# Fitting a minibinder to a cyanobacterial DUF433 protein

The target is a DUF433 domain-containing protein from Cyanobacteriota, and the sequence used here may cover just one domain of it.

Target: MDWRKLIHPNPKASTSQPAAPETRLSVEFLLGLFAAGWTQQQVLEKYPALTSEKLRAALAGADSQLVSSIANPELQEIIAQIKE

The starting binder has 94 residues and four helices: SPEKKKLLEEGVEILEEIVEFLNSPEKDPEKERRIIAKSKELLRKMRRYEDEDPIIKKLIRMAESIAEYAESEEEAKIAAKGYLKIYKRLAASQ

Computed backbone of the complex, before any changes:
Amino acid sequence: MDWRKLIHPNPKASTSQPAAPETRLSVEFLLGLFAAGWTQQQVLEKYPALTSEKLRAALAGADSQLVSSIANPELQEIIAQIKE
Amino acid sequence: SPEKKKLLEEGVEILEEIVEFLNSPEKDPEKERRIIAKSKELLRKMRRYEDEDPIIKKLIRMAESIAEYAESEEEAKIAAKGYLKIYKRLAASQ
């Protein structure tokens, strides 16, 4: 089964190389999990190499319009604490 | 814009089909091919606006990130469900 093609059948870059750190591709994936209703604990448990500090650093770079489209109260609180 | 709203609503429809397909035990190959064709056409339309609409650009990046970073069908399904909710919220706000 080719579920990758269901979502992104023709990648513009045509390369499968990892996202550069400043591209925020991994931030967008994390936002998808929060949009699905995941808590910070669920994210940290699923990705044990990811610390709370690293998660917050990644979210600090998140696009504000994309974040505002996510109805997840825990995400919104994390973002608010970062912006303090 | 009405054009952006229509693209977002097409995305909602396709994402609903994707999530339903991933939940299906049978994984019908003809349905799979039809969904892939719809996704390809939607991405083609969205890329026309990629350089001028920052939200369209970010939605394309979200699709790329799922394809790149999801390590299983289950992870892809979870991320796609989140993406569906984002599309719905953005479409409603147009």

The site begins at the target's N-terminus, where a short helix displays Trp3, Leu6 and Ile7. It continues over a loop containing Ser26 and a helix bearing Glu28 and Phe29, then out to Leu66 and Ile70. Binder helices 1 and 2 cover the N-terminal stretch, while helices 3 and 4 span the rest.

All structures here are models, and whether an edit strengthens, weakens or preserves binding is computed rather than measured. Each variant is built on the current lead, the best design so far, and compared with it.

## Helices 3 and 4 and the loop between them

The Ala70Val edit seems to hurt predicted binding. In the binder's loop, Ala70 nestles against the target's Trp3 and Phe29 and makes a backbone hydrogen bond to Arg4. Valine keeps that bond and Phe29 but loses Trp3, and binder Ala79 leaves Phe29. New hydrogen bonds from binder Ser65 and Tyr69 apparently cannot compensate. A branched side chain may be too bulky here, and alanine stays.

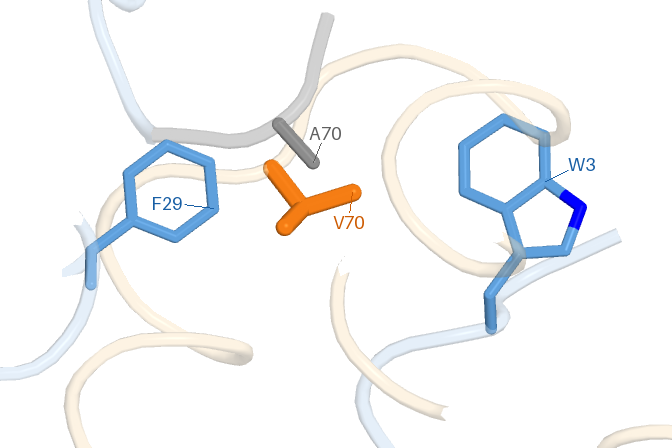
Ala70Val beside Trp3 and Phe29, with the old side chain in gray, the new one in orange and target residues in blue. These views use one predicted model apiece and draw its polar contacts as dashes; the text counts only contacts that most of the models share.

For the Arg61Asn variant, predicted binding strength persists. Arg61, on helix 3, only grazes the target's Leu25, whereas asparagine hydrogen-bonds to Thr15. Binder Ser65 and Glu68 also gain bonds to the target's Ser26 and Ser14. Such bonds may do little more than replace bonds to water, and the edit is not kept.

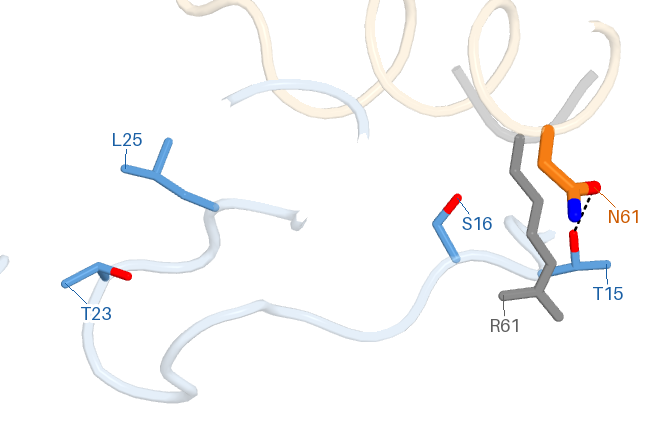
Arg61Asn with the target's Thr15, Ser16, Thr23 and Leu25.

Engineered into the current lead, Gly82Tyr is predicted to preserve binding. Glycine on helix 4 hardly reaches the target, while the tyrosine ring lies against its Leu31, Gly32, Ala35 and Ile70. Elsewhere, binder Lys58 gains a salt bridge to Glu28, but Leu43 loses the target's Pro9 and Ile55 loses Gln65. The gains and losses may cancel, and glycine remains.

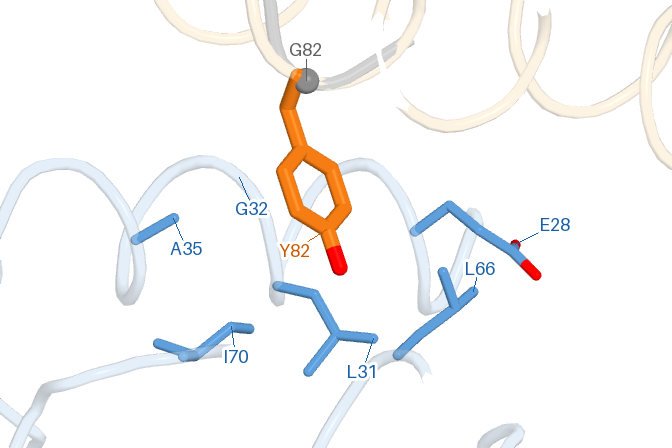
Gly82Tyr near the target's Leu31, Gly32, Ala35 and Ile70, with the old binder laid onto the new pose.

The Phe21Leu/Tyr69Gln pair seems to help predicted binding. On helix 1, leucine touches the target's Met1 and Leu6 just as phenylalanine does. On helix 3, glutamine keeps tyrosine's contacts with Leu25, Ser26 and Phe29 and adds hydrogen bonds to Ser26, backbone included. Binder Ser65 also bonds to Ser26, though Leu22 and Lys27 lose contacts at the target's N-terminus. An amide suits this polar loop, but this variant alone cannot divide the credit. Both edits enter the current lead.

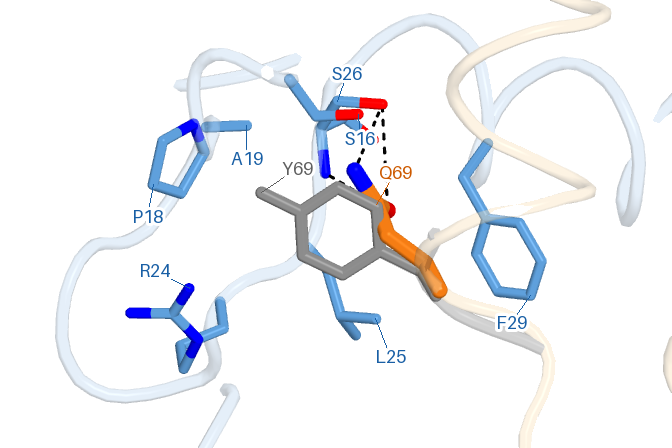
The Tyr69Gln edit among the target's Arg24, Leu25, Ser26 and Phe29.

For the Tyr83Ser variant, predicted binding strength grows. Neither side chain at this helix 4 position holds a steady contact with the target, and the only gain is between binder Ile18 and target Ile7. Removing a large ring might let the binder's helices settle differently, but the contacts do not really explain the result. Ser83 is carried forward.

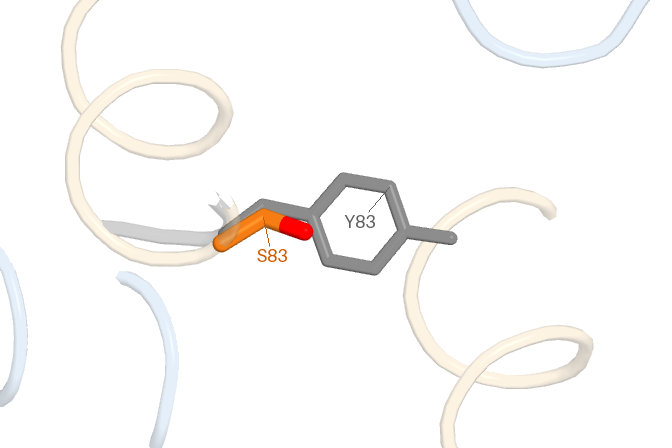
Tyr83Ser, with no target residue close enough to be drawn.

## Around the target's N-terminal helix

Engineered into the current lead, Ile18Trp/Ala67Trp is predicted to loosen binding sharply. Ile18, on helix 1, rests against the target's Leu6 and Ile7, while tryptophan there finds no stable partner. Ala67, on helix 3, touches Arg4 and bonds to it through the backbone; its replacement meets Ile7 instead. Binder Leu21 and Ile35 also lose Leu6, and Glu32 loses its bond to Asp2. The large rings probably crowd the target's helix out of place, though either could be responsible. Both are dropped.

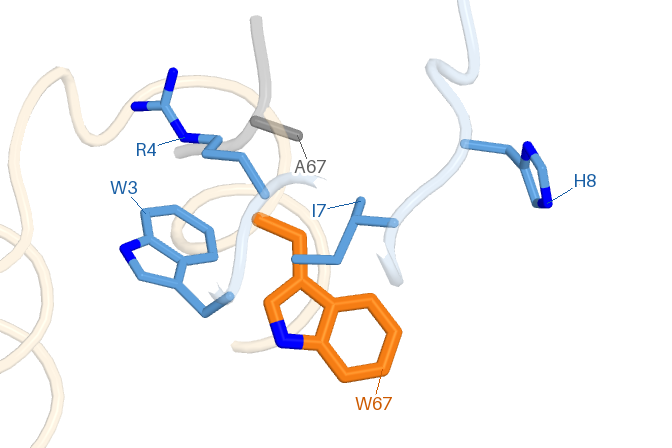
The Ala67Trp edit with the target's Trp3, Arg4, Ile7 and His8.

The Glu32Asp edit seems to weaken predicted binding. Glu32, on helix 2, touches the target's Met1 and hydrogen-bonds to the backbone of Asp2. The shorter aspartate keeps only Met1. Binder Ser39 also loses its bond to Leu6, Leu21 loses Met1, and Leu43 loses His8. This wider loosening may matter more than the missing bond to Asp2. Glutamate stays.

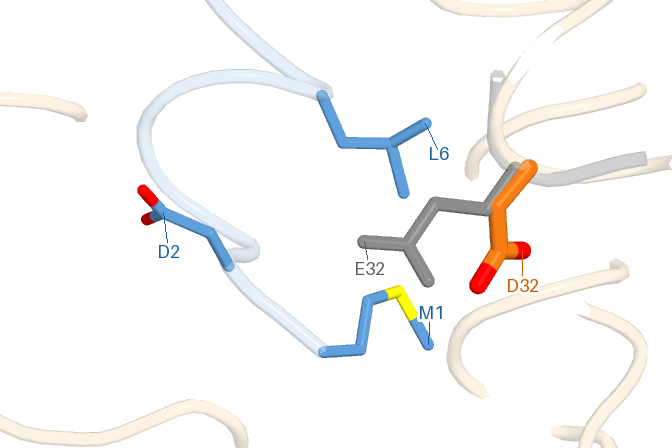
Glu32Asp next to the target's Met1, Asp2 and Leu6.

## The end of helix 3 and its neighbors

For the Ser65Tyr/Ser72Tyr variant, predicted binding strength shrinks drastically. In the current lead, Ser65 on helix 3 bonds to the target's Ser26 and touches Phe29, while Ser72 in the following loop skims Trp3. With both tyrosines, the complex cannot be modelled reliably, so their contacts are unknown. Crowding at either site is plausible, and both serines are retained.

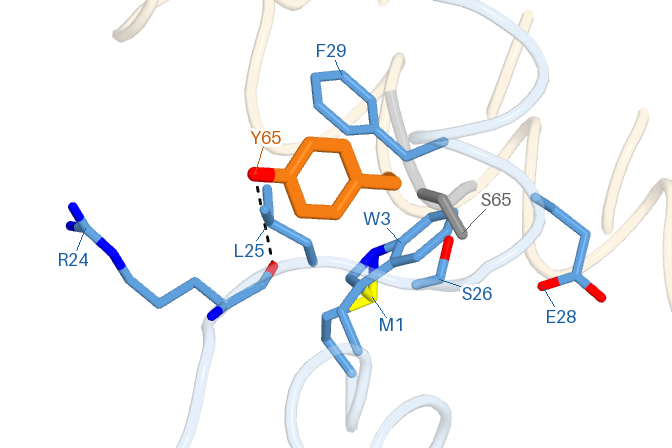
The Ser65Tyr edit with target residues including Leu25, Ser26, Glu28 and Phe29.

Engineered into the current lead, Glu68Pro greatly loosens modelled binding. Glu68, on helix 3, only brushes the target's Arg4, Gln17 and Pro18. Proline touches His8, and binder Leu22 and Lys58 gain contacts, but Ile18 loses Ile7, Leu21 loses Met1, and Glu32 loses its bond to Asp2. Proline lacks the backbone NH that a helix relies on, so it may distort this turn beside the target's N-terminus. It is not kept.

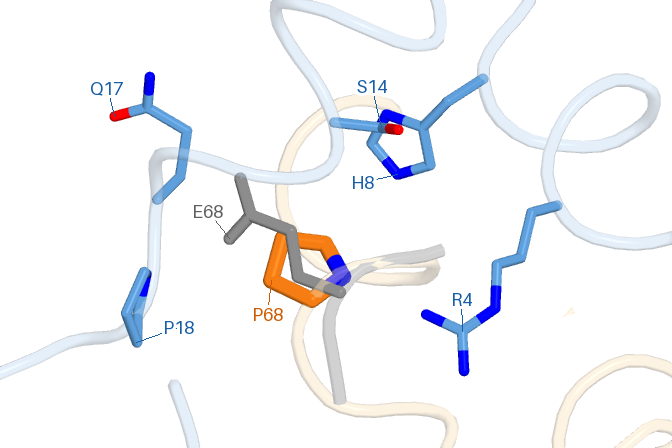
Glu68Pro near the target's Arg4, His8, Gln17 and Pro18.

The Glu68Phe/Ala76Met pair seems to hurt predicted binding badly. Phenylalanine trades glutamate's glancing contacts for the target's Ile7, while methionine on helix 4 touches Trp3 as alanine does. Despite gains at binder Ser39 and Gln69, Ile18 loses both Leu6 and Ile7, and Leu21 loses Leu6. The added bulk may displace the target's helix from binder helix 1. Neither edit can be singled out, and neither is kept.

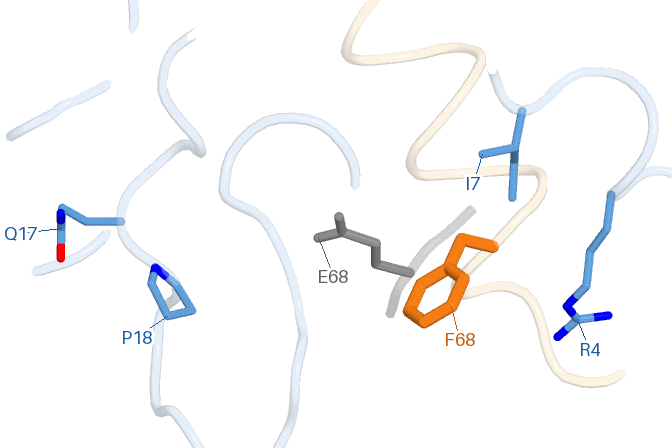
The Glu68Phe edit with the target's Arg4, Ile7, Gln17 and Pro18.

## Hydrophobic contacts and the interface rim

For the Leu22Val/Met62Leu variant, predicted binding strength falls steeply. On helix 1, valine makes a firmer contact with the target's Trp3, which leucine only grazes. On helix 3, Met62 spans the target's Glu28 and Leu66, but leucine reaches only Glu28. Binder Ala67 picks up Ile7 as Ile18 loses it, and Leu21 leaves Met1 and Leu6. Packing appears to suffer in both regions, so the blame is uncertain. The current lead stands.

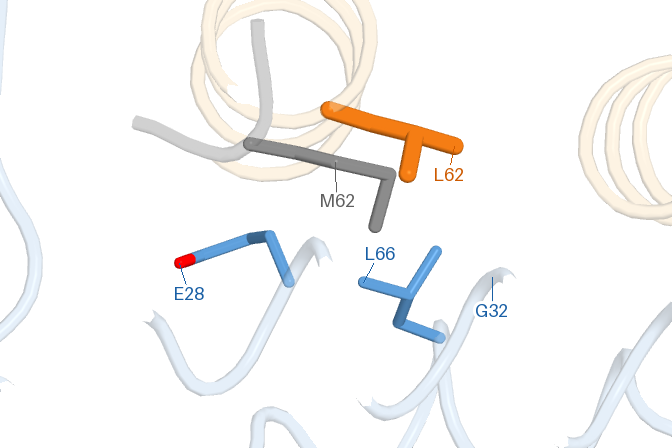
The Met62Leu edit facing the target's Glu28, Gly32 and Leu66.

Engineered into the current lead, Ser72Leu is predicted to loosen binding severely. Serine makes only slight contact with the target's Trp3, yet with leucine the binder has no dependable placement. The loop may need a small or polar residue to hold its shape just ahead of helix 4. Ser72 stays.

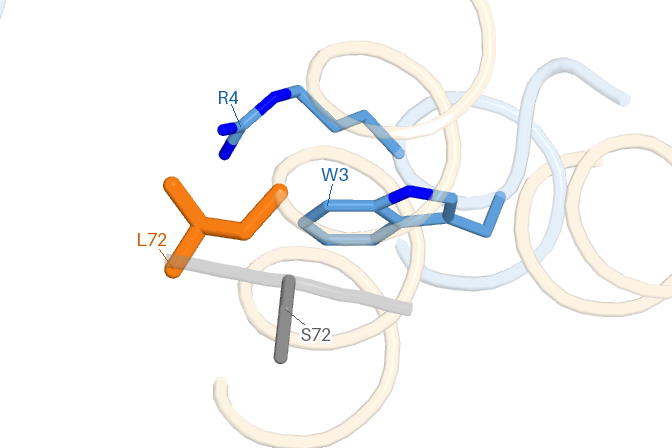
Ser72Leu near the target's Trp3 and Arg4, with the variant laid onto the earlier design's pose.

The Leu21Phe edit, a reversion, seems to do little to predicted binding. Both side chains cover the target's Met1 and Leu6, and new contacts from binder Leu43 to Pro9 and Arg47 to His8 bring no clear benefit. Either hydrophobic residue appears to serve, which points to Gln69 as the likely source of the earlier Phe21Leu/Tyr69Gln gain. Leucine remains.

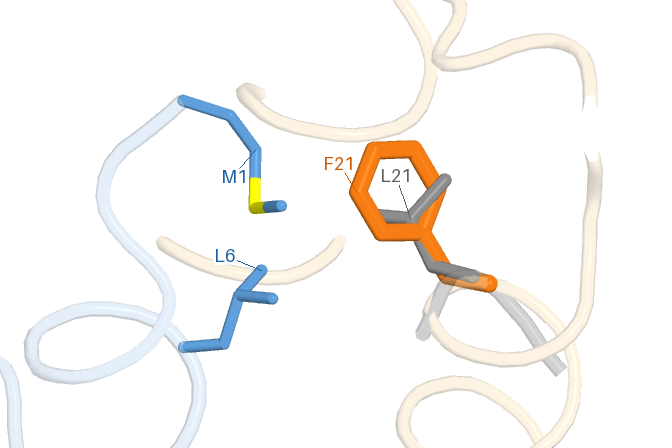
Leu21Phe against the target's Met1 and Leu6.

For the Met62Ile variant, predicted binding strength shrinks markedly. Isoleucine still touches the target's Glu28 and Leu66, and the only loss is binder Ala67's packing against Arg4, too little to explain so large a drop. Methionine's flexible, unbranched chain may fit where branched ones do not, which would also agree with the variant containing Leu62. Met62 is retained.

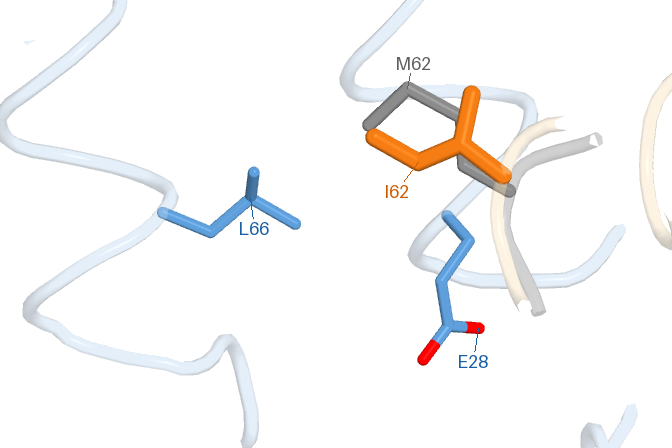
Met62Ile beside the target's Glu28 and Leu66.

Engineered into the current lead, Ser72Met weakens predicted binding dramatically. Again, replacing the serine beside the target's Trp3 leaves the binder's position uncertain. Flexibility does not rescue a larger side chain here: all the variants with tyrosine, leucine or methionine fare alike, suggesting limited room or a structural role for serine. The edit is dropped.

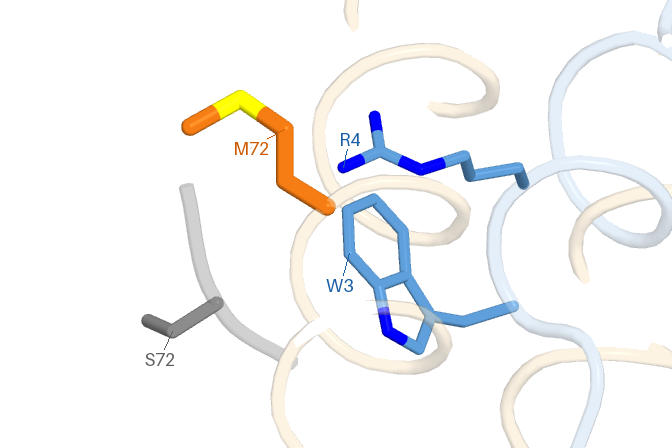
Ser72Met near the target's Trp3 and Arg4, with the variant laid onto the earlier design's pose.

The Glu68Gln edit seems to leave predicted binding unchanged. Like glutamate, glutamine stays at the fringe, brushing the target's Arg4, Ser16 and Arg24, while binder Leu22 gains Met1. The negative charge appears dispensable. Given the proline and phenylalanine variants, a polar, helix-friendly side chain may be what counts. Glu68 stays.

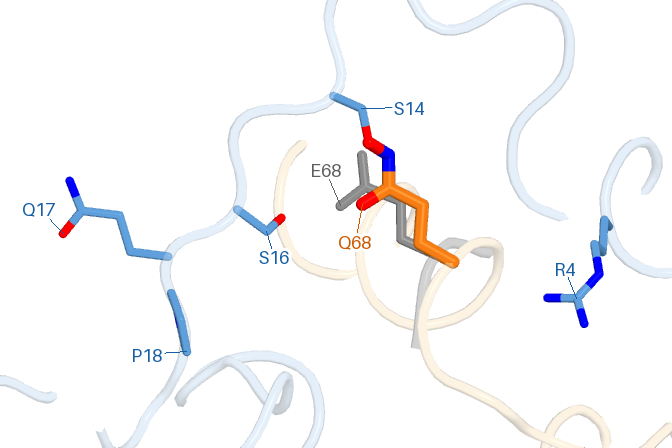
Glu68Gln with the target's Arg4, Ser14, Ser16, Gln17 and Pro18.

## Along helix 2

For the Glu32Pro variant, predicted binding strength holds. Proline gives up the target's Met1 and the hydrogen bond to Asp2, and only skims Leu6, but the binder's other contacts survive. That bond is therefore probably optional, and aspartate's cost more likely comes from disturbing its neighbors. Proline may be tolerated because it sits early in the helix, where a backbone NH matters less. It is not adopted.

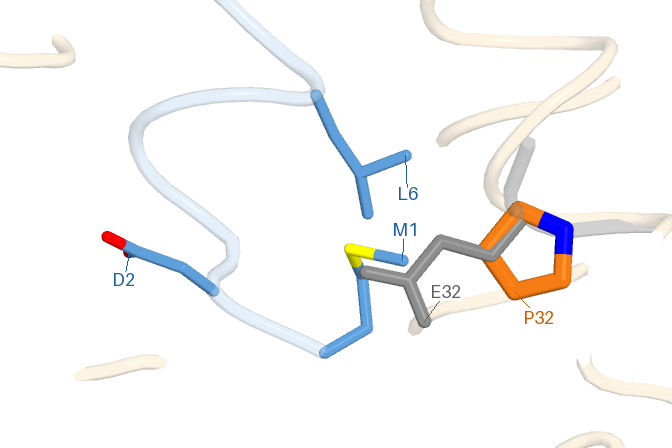
Glu32Pro near the target's Met1, Asp2 and Leu6.

Engineered into the current lead, Ser39Asn is predicted to tighten binding. Ser39 hydrogen-bonds to the backbone of the target's Leu6 and touches Pro9. Asparagine keeps both and also bonds to the backbone of Ile7. Binder Glu32 gains Leu6 as Ile18 loses it. The end of a helix exposes backbone carbonyls, and the longer amide probably caps them better than a hydroxyl can. Asn39 is kept.

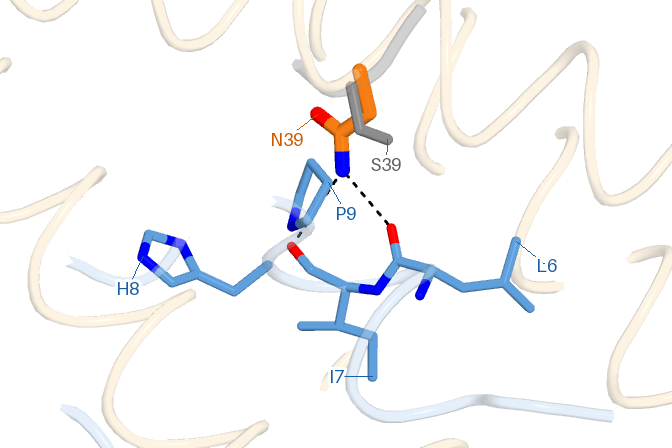
Ser39Asn alongside the target's Leu6, Ile7, His8 and Pro9.

## What this target wants

The best design overall carries Phe21Leu/Ser39Asn/Tyr69Gln/Tyr83Ser. It has a confidently modelled interface and is predicted to bind far better than the starting design.

Final sequence: SPEKKKLLEEGVEILEEIVELLNSPEKDPEKERRIIAKNKELLRKMRRYEDEDPIIKKLIRMAESIAEQAESEEEAKIAAKGSLKIYKRLAASQ

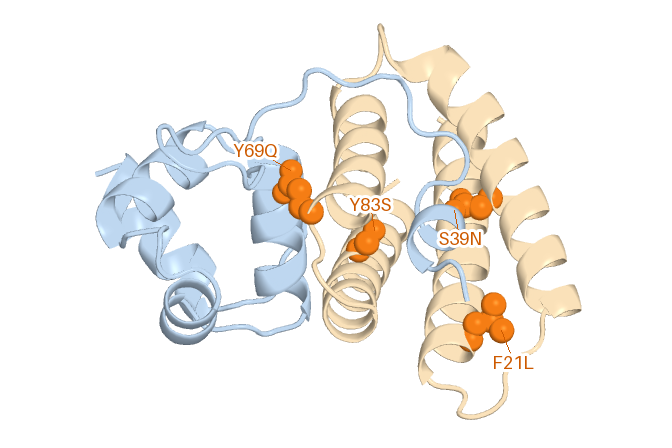
The whole final complex, with the target in pale blue, the binder in pale orange and side chains that differ from the start as orange spheres.

The predictions favor a snug hydrophobic surface around the target's N-terminal helix. Binder Ile18, Ile35, Ile36, Ile66 and either leucine or phenylalanine at 21 surround Leu6 and Ile7, while the small Ala67 and Ala70 let the backbone bond to Arg4. Farther along, they favor methionine at binder position 62, against the target's Glu28 and Leu66. Binder Ile78 and Ile86 extend the interface toward Trp38 and Ile70, though neither was varied.

They also favor amides where the target offers backbone to bond with: Asn39 at Leu6 and Ile7, and probably Gln69 at Ser26, with binder Ser65 alongside. Away from direct contact, serine is preferred to tyrosine at binder position 83, and position 68 accepts glutamate or glutamine.

The binder edits they disfavor are large side chains at 72, valine at 70, isoleucine at 62, proline at 68 and aspartate at 32, along with paired bulky substitutions around the target's N-terminal helix. Extra contacts from positions 61 and 82 bring no predicted gain, so a new contact is best weighed against what it does to the rest of the interface.